# Fitting a nanobody to an ArsR/SmtB family regulator

The surface this nanobody covers is made of helices, with neighbouring strands and loops, and it mixes nonpolar patches with glutamines, lysines and arginines. It belongs to a metalloregulator ArsR/SmtB family transcription factor from Saprospirales.

Target sequence: MAYTTDSLQFLERATETLRAAAHPIRLSIIGLLAEEGPRTVKHIHESLDIQQPVASHHLRIMKDKGIVDVERDGQNSRYGLRDKRFAGLLEIMRELI

Starting nanobody: QVQLQESGGGLVQPGGSLRLSCAASGRTFSRDSMSWFRQAPGKEREFVAVASPGGRSPFYADSVQGRFTVSRDDAKNTVYLQMNSLKPEDTAVYYCAIFEDDSDYDDIAYWGQGTQVTVSS

In silico complex, binder last:
Amino acid sequence: MAYTTDSLQFLERATETLRAAAHPIRLSIIGLLAEEGPRTVKHIHESLDIQQPVASHHLRIMKDKGIVDVERDGQNSRYGLRDKRFAGLLEIMRELI
Amino acid sequence: QVQLQESGGGLVQPGGSLRLSCAASGRTFSRDSMSWFRQAPGKEREFVAVASPGGRSPFYADSVQGRFTVSRDDAKNTVYLQMNSLKPEDTAVYYCAIFEDDSDYDDIAYWGQGTQVTVSS
Repeated sequence: MAYTTDSLQFLERATETLRAAAHPIRLSIIGLLAEEGPRTVKHIHESLDIQQPVASHHLRIMKDKGIVDVERDGQNSRYGLRDKRFAGLLEIMRELI
Repeated sequence: QVQLQESGGGLVQPGGSLRLSCAASGRTFSRDSMSWFRQAPGKEREFVAVASPGGRSPFYADSVQGRFTVSRDDAKNTVYLQMNSLKPEDTAVYYCAIFEDDSDYDDIAYWGQGTQVTVSS
């Protein structure tokens, strides 16, 4: 990579994070959370009209790679973007395609 | 300690049938959704079917609709997947998963070890 100075370690981590976002359902969740803020799995799967196990599965993939985090609110757990700049993935793609 | 054990996988010719079972132990899951996922080599694990509690209608991925039937036996704490009209594209490791209904679905999911299904002539 003649013009990059980033370490291979960083590029490998970035690749894994991008793979964790690379699915229509996961991008839809990112967009939902960017617009609405933290939400429960129940809200997410109902809003996207997908089954709860499907939503839970995709949320786990994104949590494991640091795209979403869990916020405890008493008895409820809410998923939110770990950083609001993850919504930028969608904005960049809208500009390019 | 919660454990899920799949069984019933094997080698079958295209057009054939298999029935998978997943026995749960450690606690009762009669109020939780019981699901099947699968993972083919080089692909992400994908949803196959869910058996909802309380006799509610099951739900299927489009790729298996009409060929697979999910069912549950709450007295045995077991979920089944009847797979008919199998295609080579169905070749995968099949996993059962249980997501707790009385939680906010935060990281509380139980997964089995998987059972191999191979559809080949």

Every structure and binding outcome here is predicted by a computer model of the interface, and none is measured. Residues are numbered sequentially along each chain, without an antibody numbering scheme.

At the start, binder S35, F37, V50 and F99 gather around target P53. In the binder's framework, F47 rests on target V54, R45 lies against target H57, and E44 forms a salt bridge with target R26. Each design mutates the running best, initially this nanobody. Even an unchanged residue can shift its contacts when the running best changes.

## CDR3 and its neighbours in CDR2

The first design carries I108T and A109G, at two CDR3 positions with no stable hold on the target. If we introduce this pair, what we see is tighter predicted binding. T108 grazes target R60, while G109 still has no partner. Threonine may suit that charged neighbourhood better than isoleucine, but so faint a contact explains little. Both mutations carry forward.

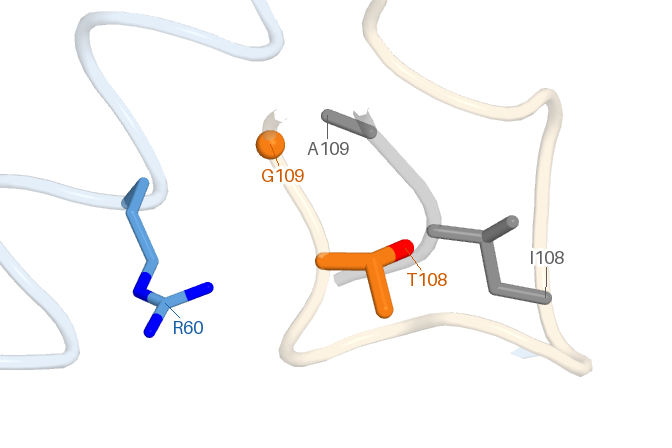
I108T and A109G are shown with target R60, with old side chains in gray, new ones in orange and target residues in blue. Dashes in these pictures mark polar contacts in a single prediction; a bond that most other predictions lack is treated as absent in the text.

F99T replaces a ring lying against target P53, S56 and H57, and S103W enlarges a serine that brushes target Q75, N76 and S77. The interaction made by this variant is predicted to lose much of its strength against the running best. The model cannot place the binder reliably, so there are no new contacts to read. Losing the ring is a plausible cause, as is crowding by tryptophan.

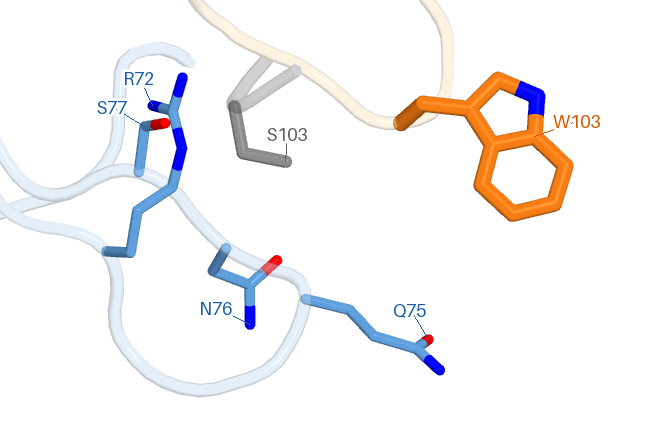
S103W is laid onto the earlier pose beside target R72, Q75, N76 and S77.

S103N changes the same serine, while D106S removes an acid that now only skims target S77 and Y79. Here the two mutations raise predicted binding. N103 stays lightly in touch with target Q75 and N76, and S106 makes a backbone hydrogen bond with target S56. The small, neutral serine may let the loop settle against the helix, though neither mutation is tested alone. Both join the running best.

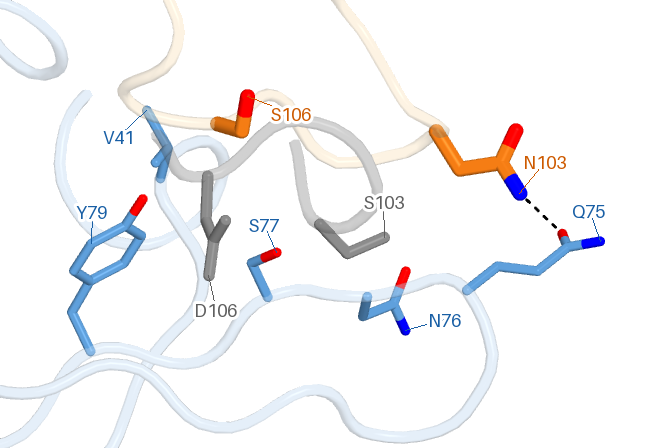
D106S and S103N appear with target V41, Q75, N76, S77 and Y79, with the old binder laid onto the new pose.

F59Y, F99S and Y105R alter three aromatics: F59 on target Q51, F99 on target P53, S56 and H57, and Y105 on target V41, K42 and Q52. If these are engineered into the binder, the target is expected to find it a far looser partner. No dependable pose emerges. Removing two packing rings and adding positive charge near a basic surface could both contribute.

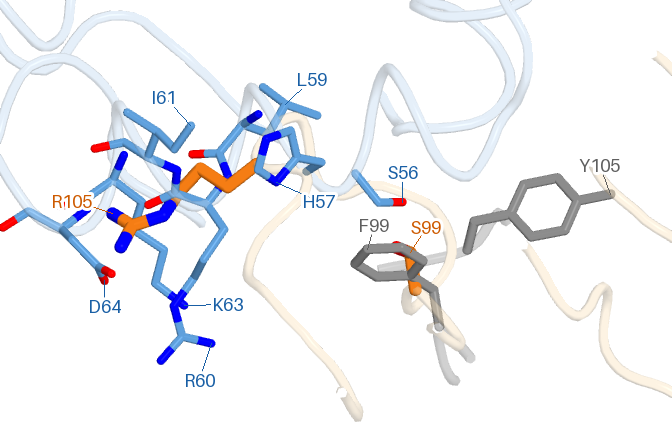
Y105R and F99S are laid onto the earlier pose near target S56, H57, L59, R60 and K63.

Y105S removes the ring from target V41, K42 and Q52, and S106L replaces the serine bonded to target S56. On introducing them, we see much looser predicted binding. S105 finds no lasting contact, and L106 leans on target K63. Binder F47, D104 and D107 also lose their packing on target Q51, N76 and R60, respectively. The pair seems to disturb the wider interface, so we cannot judge either side chain separately.

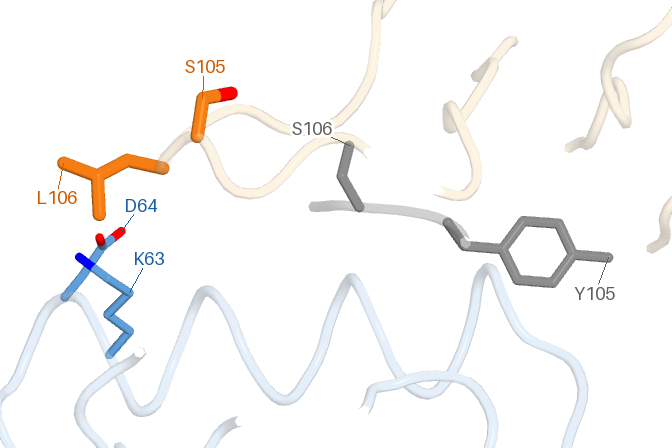
S106L and Y105S appear with target K63 and D64, with the old binder laid onto the new pose.

F59G strips the side chain from target Q51, F99P replaces the ring on target P53, S56 and H57, and D102N neutralizes an acid paired with target R72. This variant's modelled interaction is far weaker than that of the running best, and its placement is uncertain. Besides removing contacts, glycine frees the backbone and proline restricts it, so the loops may change shape.

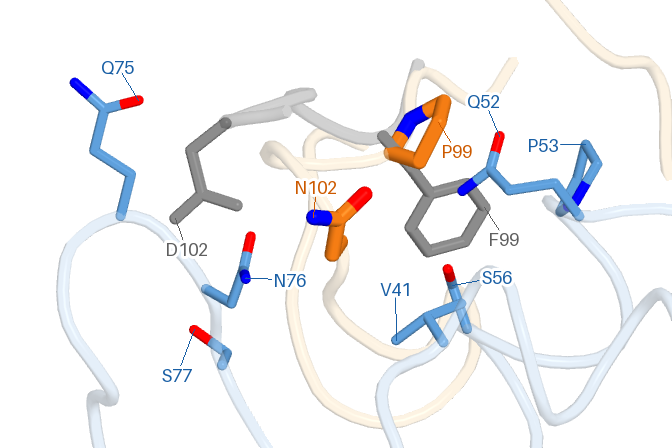
D102N and F99P are laid onto the earlier pose among target residues including V41, Q52, P53, S56 and N76.

## Around target Q52, P53 and R60

S33H enlarges a CDR1 serine that just reaches target Q52, and D101E lengthens a CDR3 acid with no regular partner. Here the pair raises computed binding. H33 hydrogen bonds to target Q52 and lies against both Q52 and P53, while E101 brushes Q52. Binder E100 gains a backbone hydrogen bond to target Q52 and T108 a hydrogen bond to target R60, although F47 leaves target Q51 and V50 leaves target P53.

Histidine offers a flat ring with polar edges, a plausible match for a proline beside a glutamine. E101 may share the credit, and both mutations are kept.

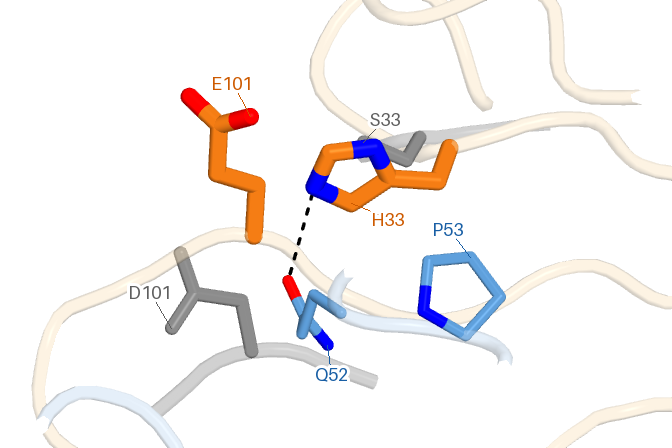
S33H and D101E are shown with target Q52 and P53.

S35F puts a ring where serine sits against target P53. D107L replaces an acid that rests on target R60 and Y79 and pairs with target K63. With these built in, the target is predicted to find the nanobody a much looser partner. The pose changes, with F35 on target S56 and H57, and L107 on target V54 and H57. Phenylalanine may not fit the original space, and leucine cannot supply the salt bridge.

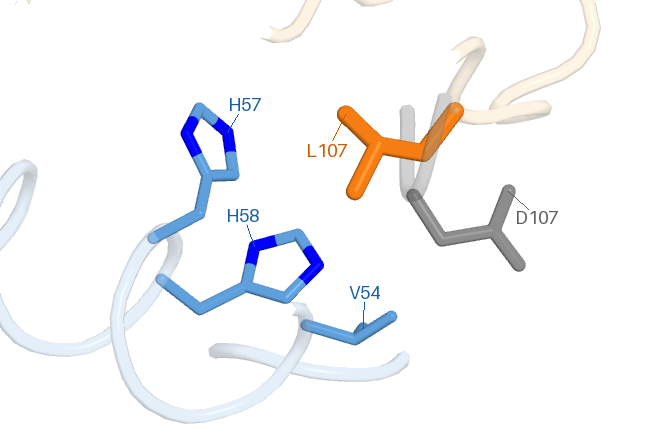
D107L appears with target V54, H57 and H58, with the old binder laid onto the new pose.

S106I replaces a serine now only skimming target S56 and Y79, while D107M removes the acid from target R60, K63 and Y79. If we introduce both, we see looser predicted binding. I106 nestles against target S56, L59, R60 and Y79, with a backbone hydrogen bond to Y79. M107 still touches target R60, but the salt bridge is gone, as is binder T108's hydrogen bond. The polar losses seem to outweigh the added packing.

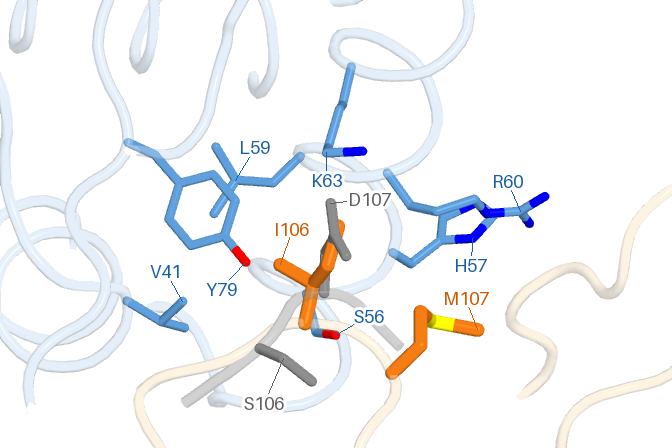
S106I and D107M are shown with target residues including S56, L59, R60, K63 and Y79.

S35N enlarges the serine on target P53, and V50F and F59W enlarge two CDR2 residues on target Q51. The variant's predicted interaction falls far below that of the running best. The model settles on no trustworthy arrangement. Three larger side chains at existing contacts may simply overfill this region.

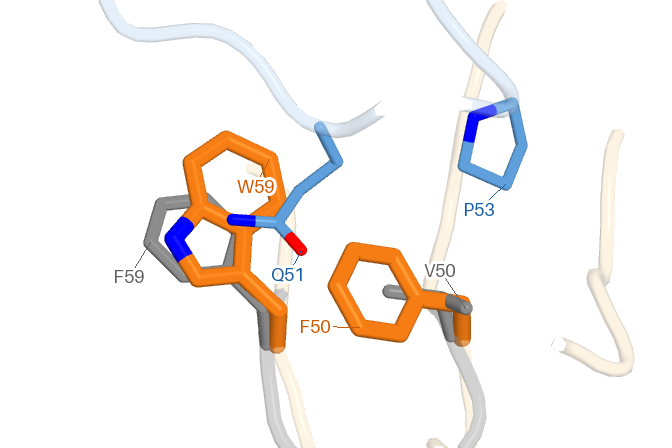
F59W and V50F are laid onto the earlier pose beside target Q51 and P53.

N103D adds an acid at a position currently without a stable contact, and D107Y removes the one beside target R60, K63 and Y79. Here the exchange lowers predicted binding. D103 only grazes target Q52, Y107 rests on target Y79, and binder T108 loses its bond to target R60. Net charge is unchanged, which suggests that an acid's location matters.

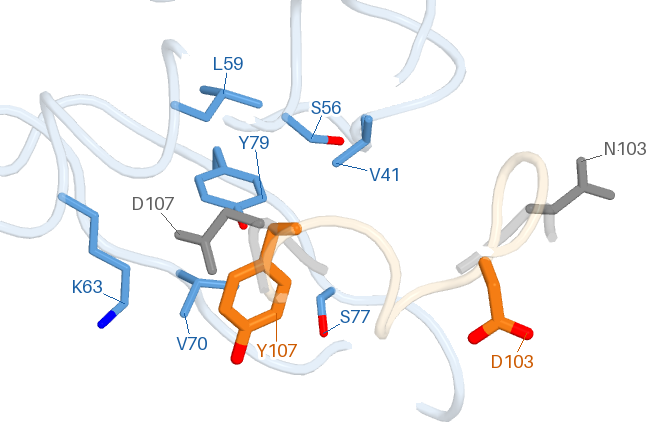
D107Y and N103D are shown with target residues including L59, K63, V70 and Y79.

## CDR3 between the target's helices and strands

F59I changes the residue on target Q51. Y105N and S106L change two residues now in only light contact, Y105 with target S77 and Y79, and S106 with target S56 and Y79. If all three are engineered in, the target is expected to find the binder a tighter partner.

I59 keeps the contact with target Q51, and N105 brushes target R72, S77 and Y79. L106 fits against target S56, L59, R60 and Y79, with backbone hydrogen bonds to R60 and Y79. Binder D104 leaves target N76 to lie on target V41 and hydrogen bond to the backbone of V41 and K42, while binder T108 gives up its bond to target R60.

Leucine appears to fill a space between helix and strand, with binder D107 retained next door. S106L fares poorly in the earlier design with Y105S, so its value probably depends on the surrounding sequence. All three mutations carry forward.

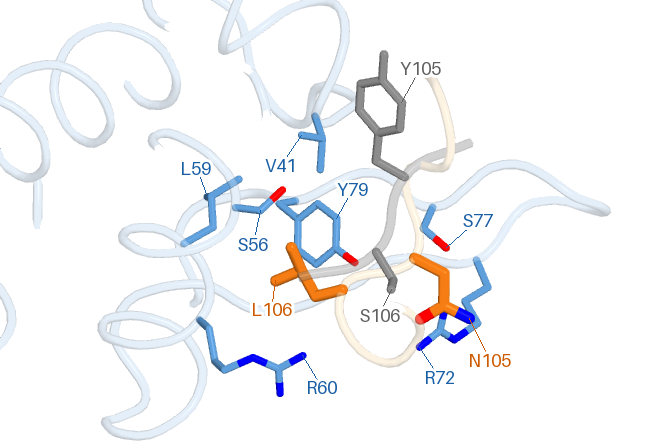
S106L and Y105N are shown with target V41, S56, L59, R60, R72, S77 and Y79.

I59T alters the contact with target Q51, N103Q lengthens a residue grazing target Q52, and L106M replaces the leucine on target S56, L59, R60 and Y79. When we introduce them, we see much looser modelled binding. T59 adds a hydrogen bond to target Q51, Q103 skims target V41 and Q52, and binder D102 gains packing on target K42. M106 spreads over target L59, R60, K63, V70 and Y79 without leucine's backbone bonds. Binder D104 loses target T40 and its bonds to target V41 and K42. The new contacts apparently cannot make up for the loop's lost hydrogen bonds.

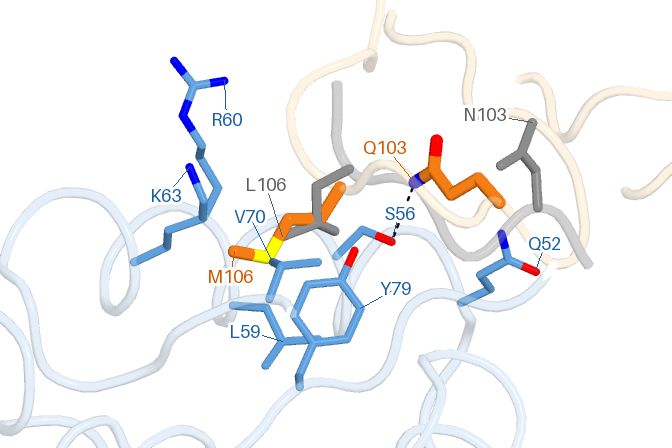
L106M and N103Q are shown with target Q52, S56, L59, R60, K63, V70 and Y79.

D102Y replaces an acid with a salt bridge to target K42 and a backbone bond to target Q52. D104N neutralizes one that lies on target T40, V41 and S77 and bonds to V41, K42 and Y79. N105P changes a residue lightly touching target R72, S77 and Y79. The resulting interaction is predicted to be far weaker than the running best's, with no reliable pose. Losing two acids may release the loop, and proline may distort it.

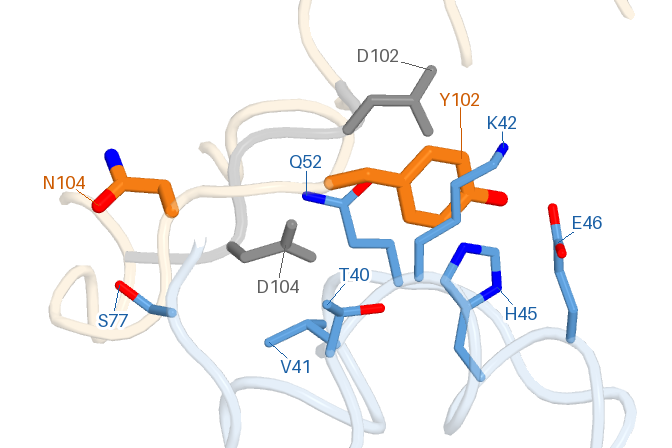
D104N and D102Y are laid onto the earlier pose near target T40, V41, K42, Q52 and S77.

H33A removes the ring from target Q52 and P53, D104N again changes the acid at target V41 and K42, and N105Y restores tyrosine beside target R72, S77 and Y79. Here the mutations sharply lower predicted binding, and the binder's position is unresolved. Asparagine trades a hydrogen bond acceptor for a donor, which may suit the target backbone less well. Losing the histidine could matter just as much.

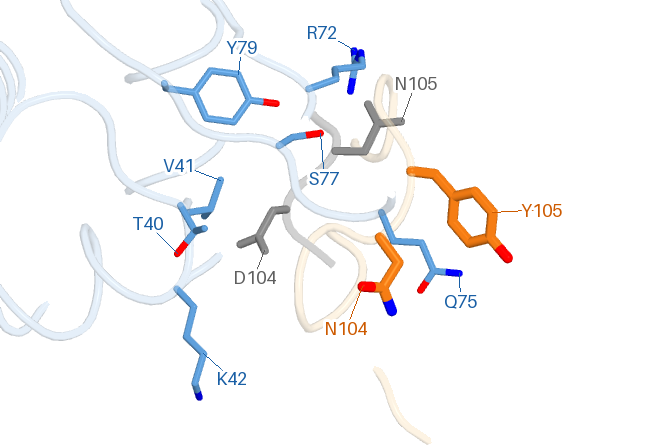
D104N and N105Y are laid onto the earlier pose near target T40, V41, K42, R72, S77 and Y79.

D102H replaces the acid contacting target K42 and Q52, and D107E lengthens the one now paired with target R60 and R72. With these engineered in, the target is predicted to find the binder a looser partner. H102 keeps the backbone bond to target Q52 but loses the salt bridge, and E107 merely brushes target R60. Glutamate preserves the charge without preserving the pairing, so reach and geometry probably count too.

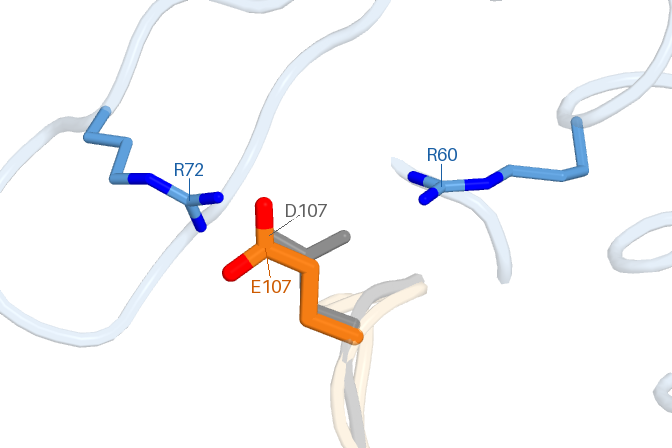
D107E is shown with target R60 and R72.

## The whole interface

The overall best is the design that adds F59I, Y105N and S106L. Relative to the start, it carries S33H, F59I, D101E, S103N, Y105N, D106L, I108T and A109G. Its predicted binding is far better than the starting nanobody's, and its interface is modelled with confidence.

Final nanobody: QVQLQESGGGLVQPGGSLRLSCAASGRTFSRDHMSWFRQAPGKEREFVAVASPGGRSPIYADSVQGRFTVSRDDAKNTVYLQMNSLKPEDTAVYYCAIFEEDNDNLDTGYWGQGTQVTVSS

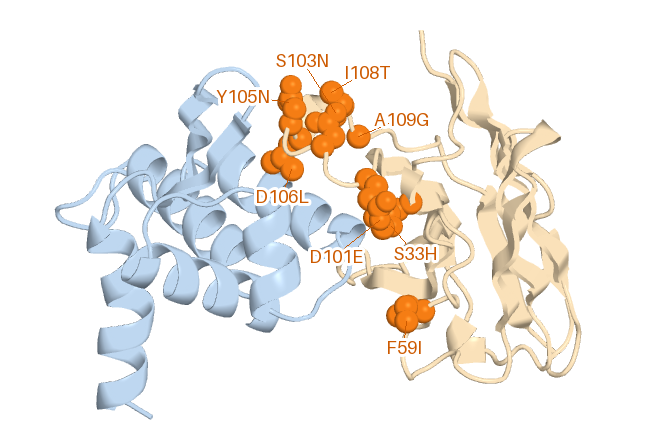
The final complex shows the target in pale blue and the binder in pale orange, with side chains that differ from the start as orange spheres.

The predictions favor a binder that surrounds target P53 with rings at H33, F37 and F99 and a small residue at S35. Medium-sized nonpolar residues, binder V50 and I59, cover target Q51. The framework supports them with F47 on target V54, R45 and W111 on target H57, and E44 paired with target R26, though none of these four is varied.

In CDR3, the predictions favor leucine at 106 against target L59 and Y79, with its backbone hydrogen bonds intact. They also favor short acids in particular places: binder D102 for target K42, D104 for the backbone of target V41 and K42, and D107 for target R60 and R72. They disfavor designs that remove binder F99, enlarge S35, replace those aspartates, or gain packing at the cost of the loop's salt bridges and backbone bonds. Because every design changes several residues, each preference is an inference from mutations made in combination.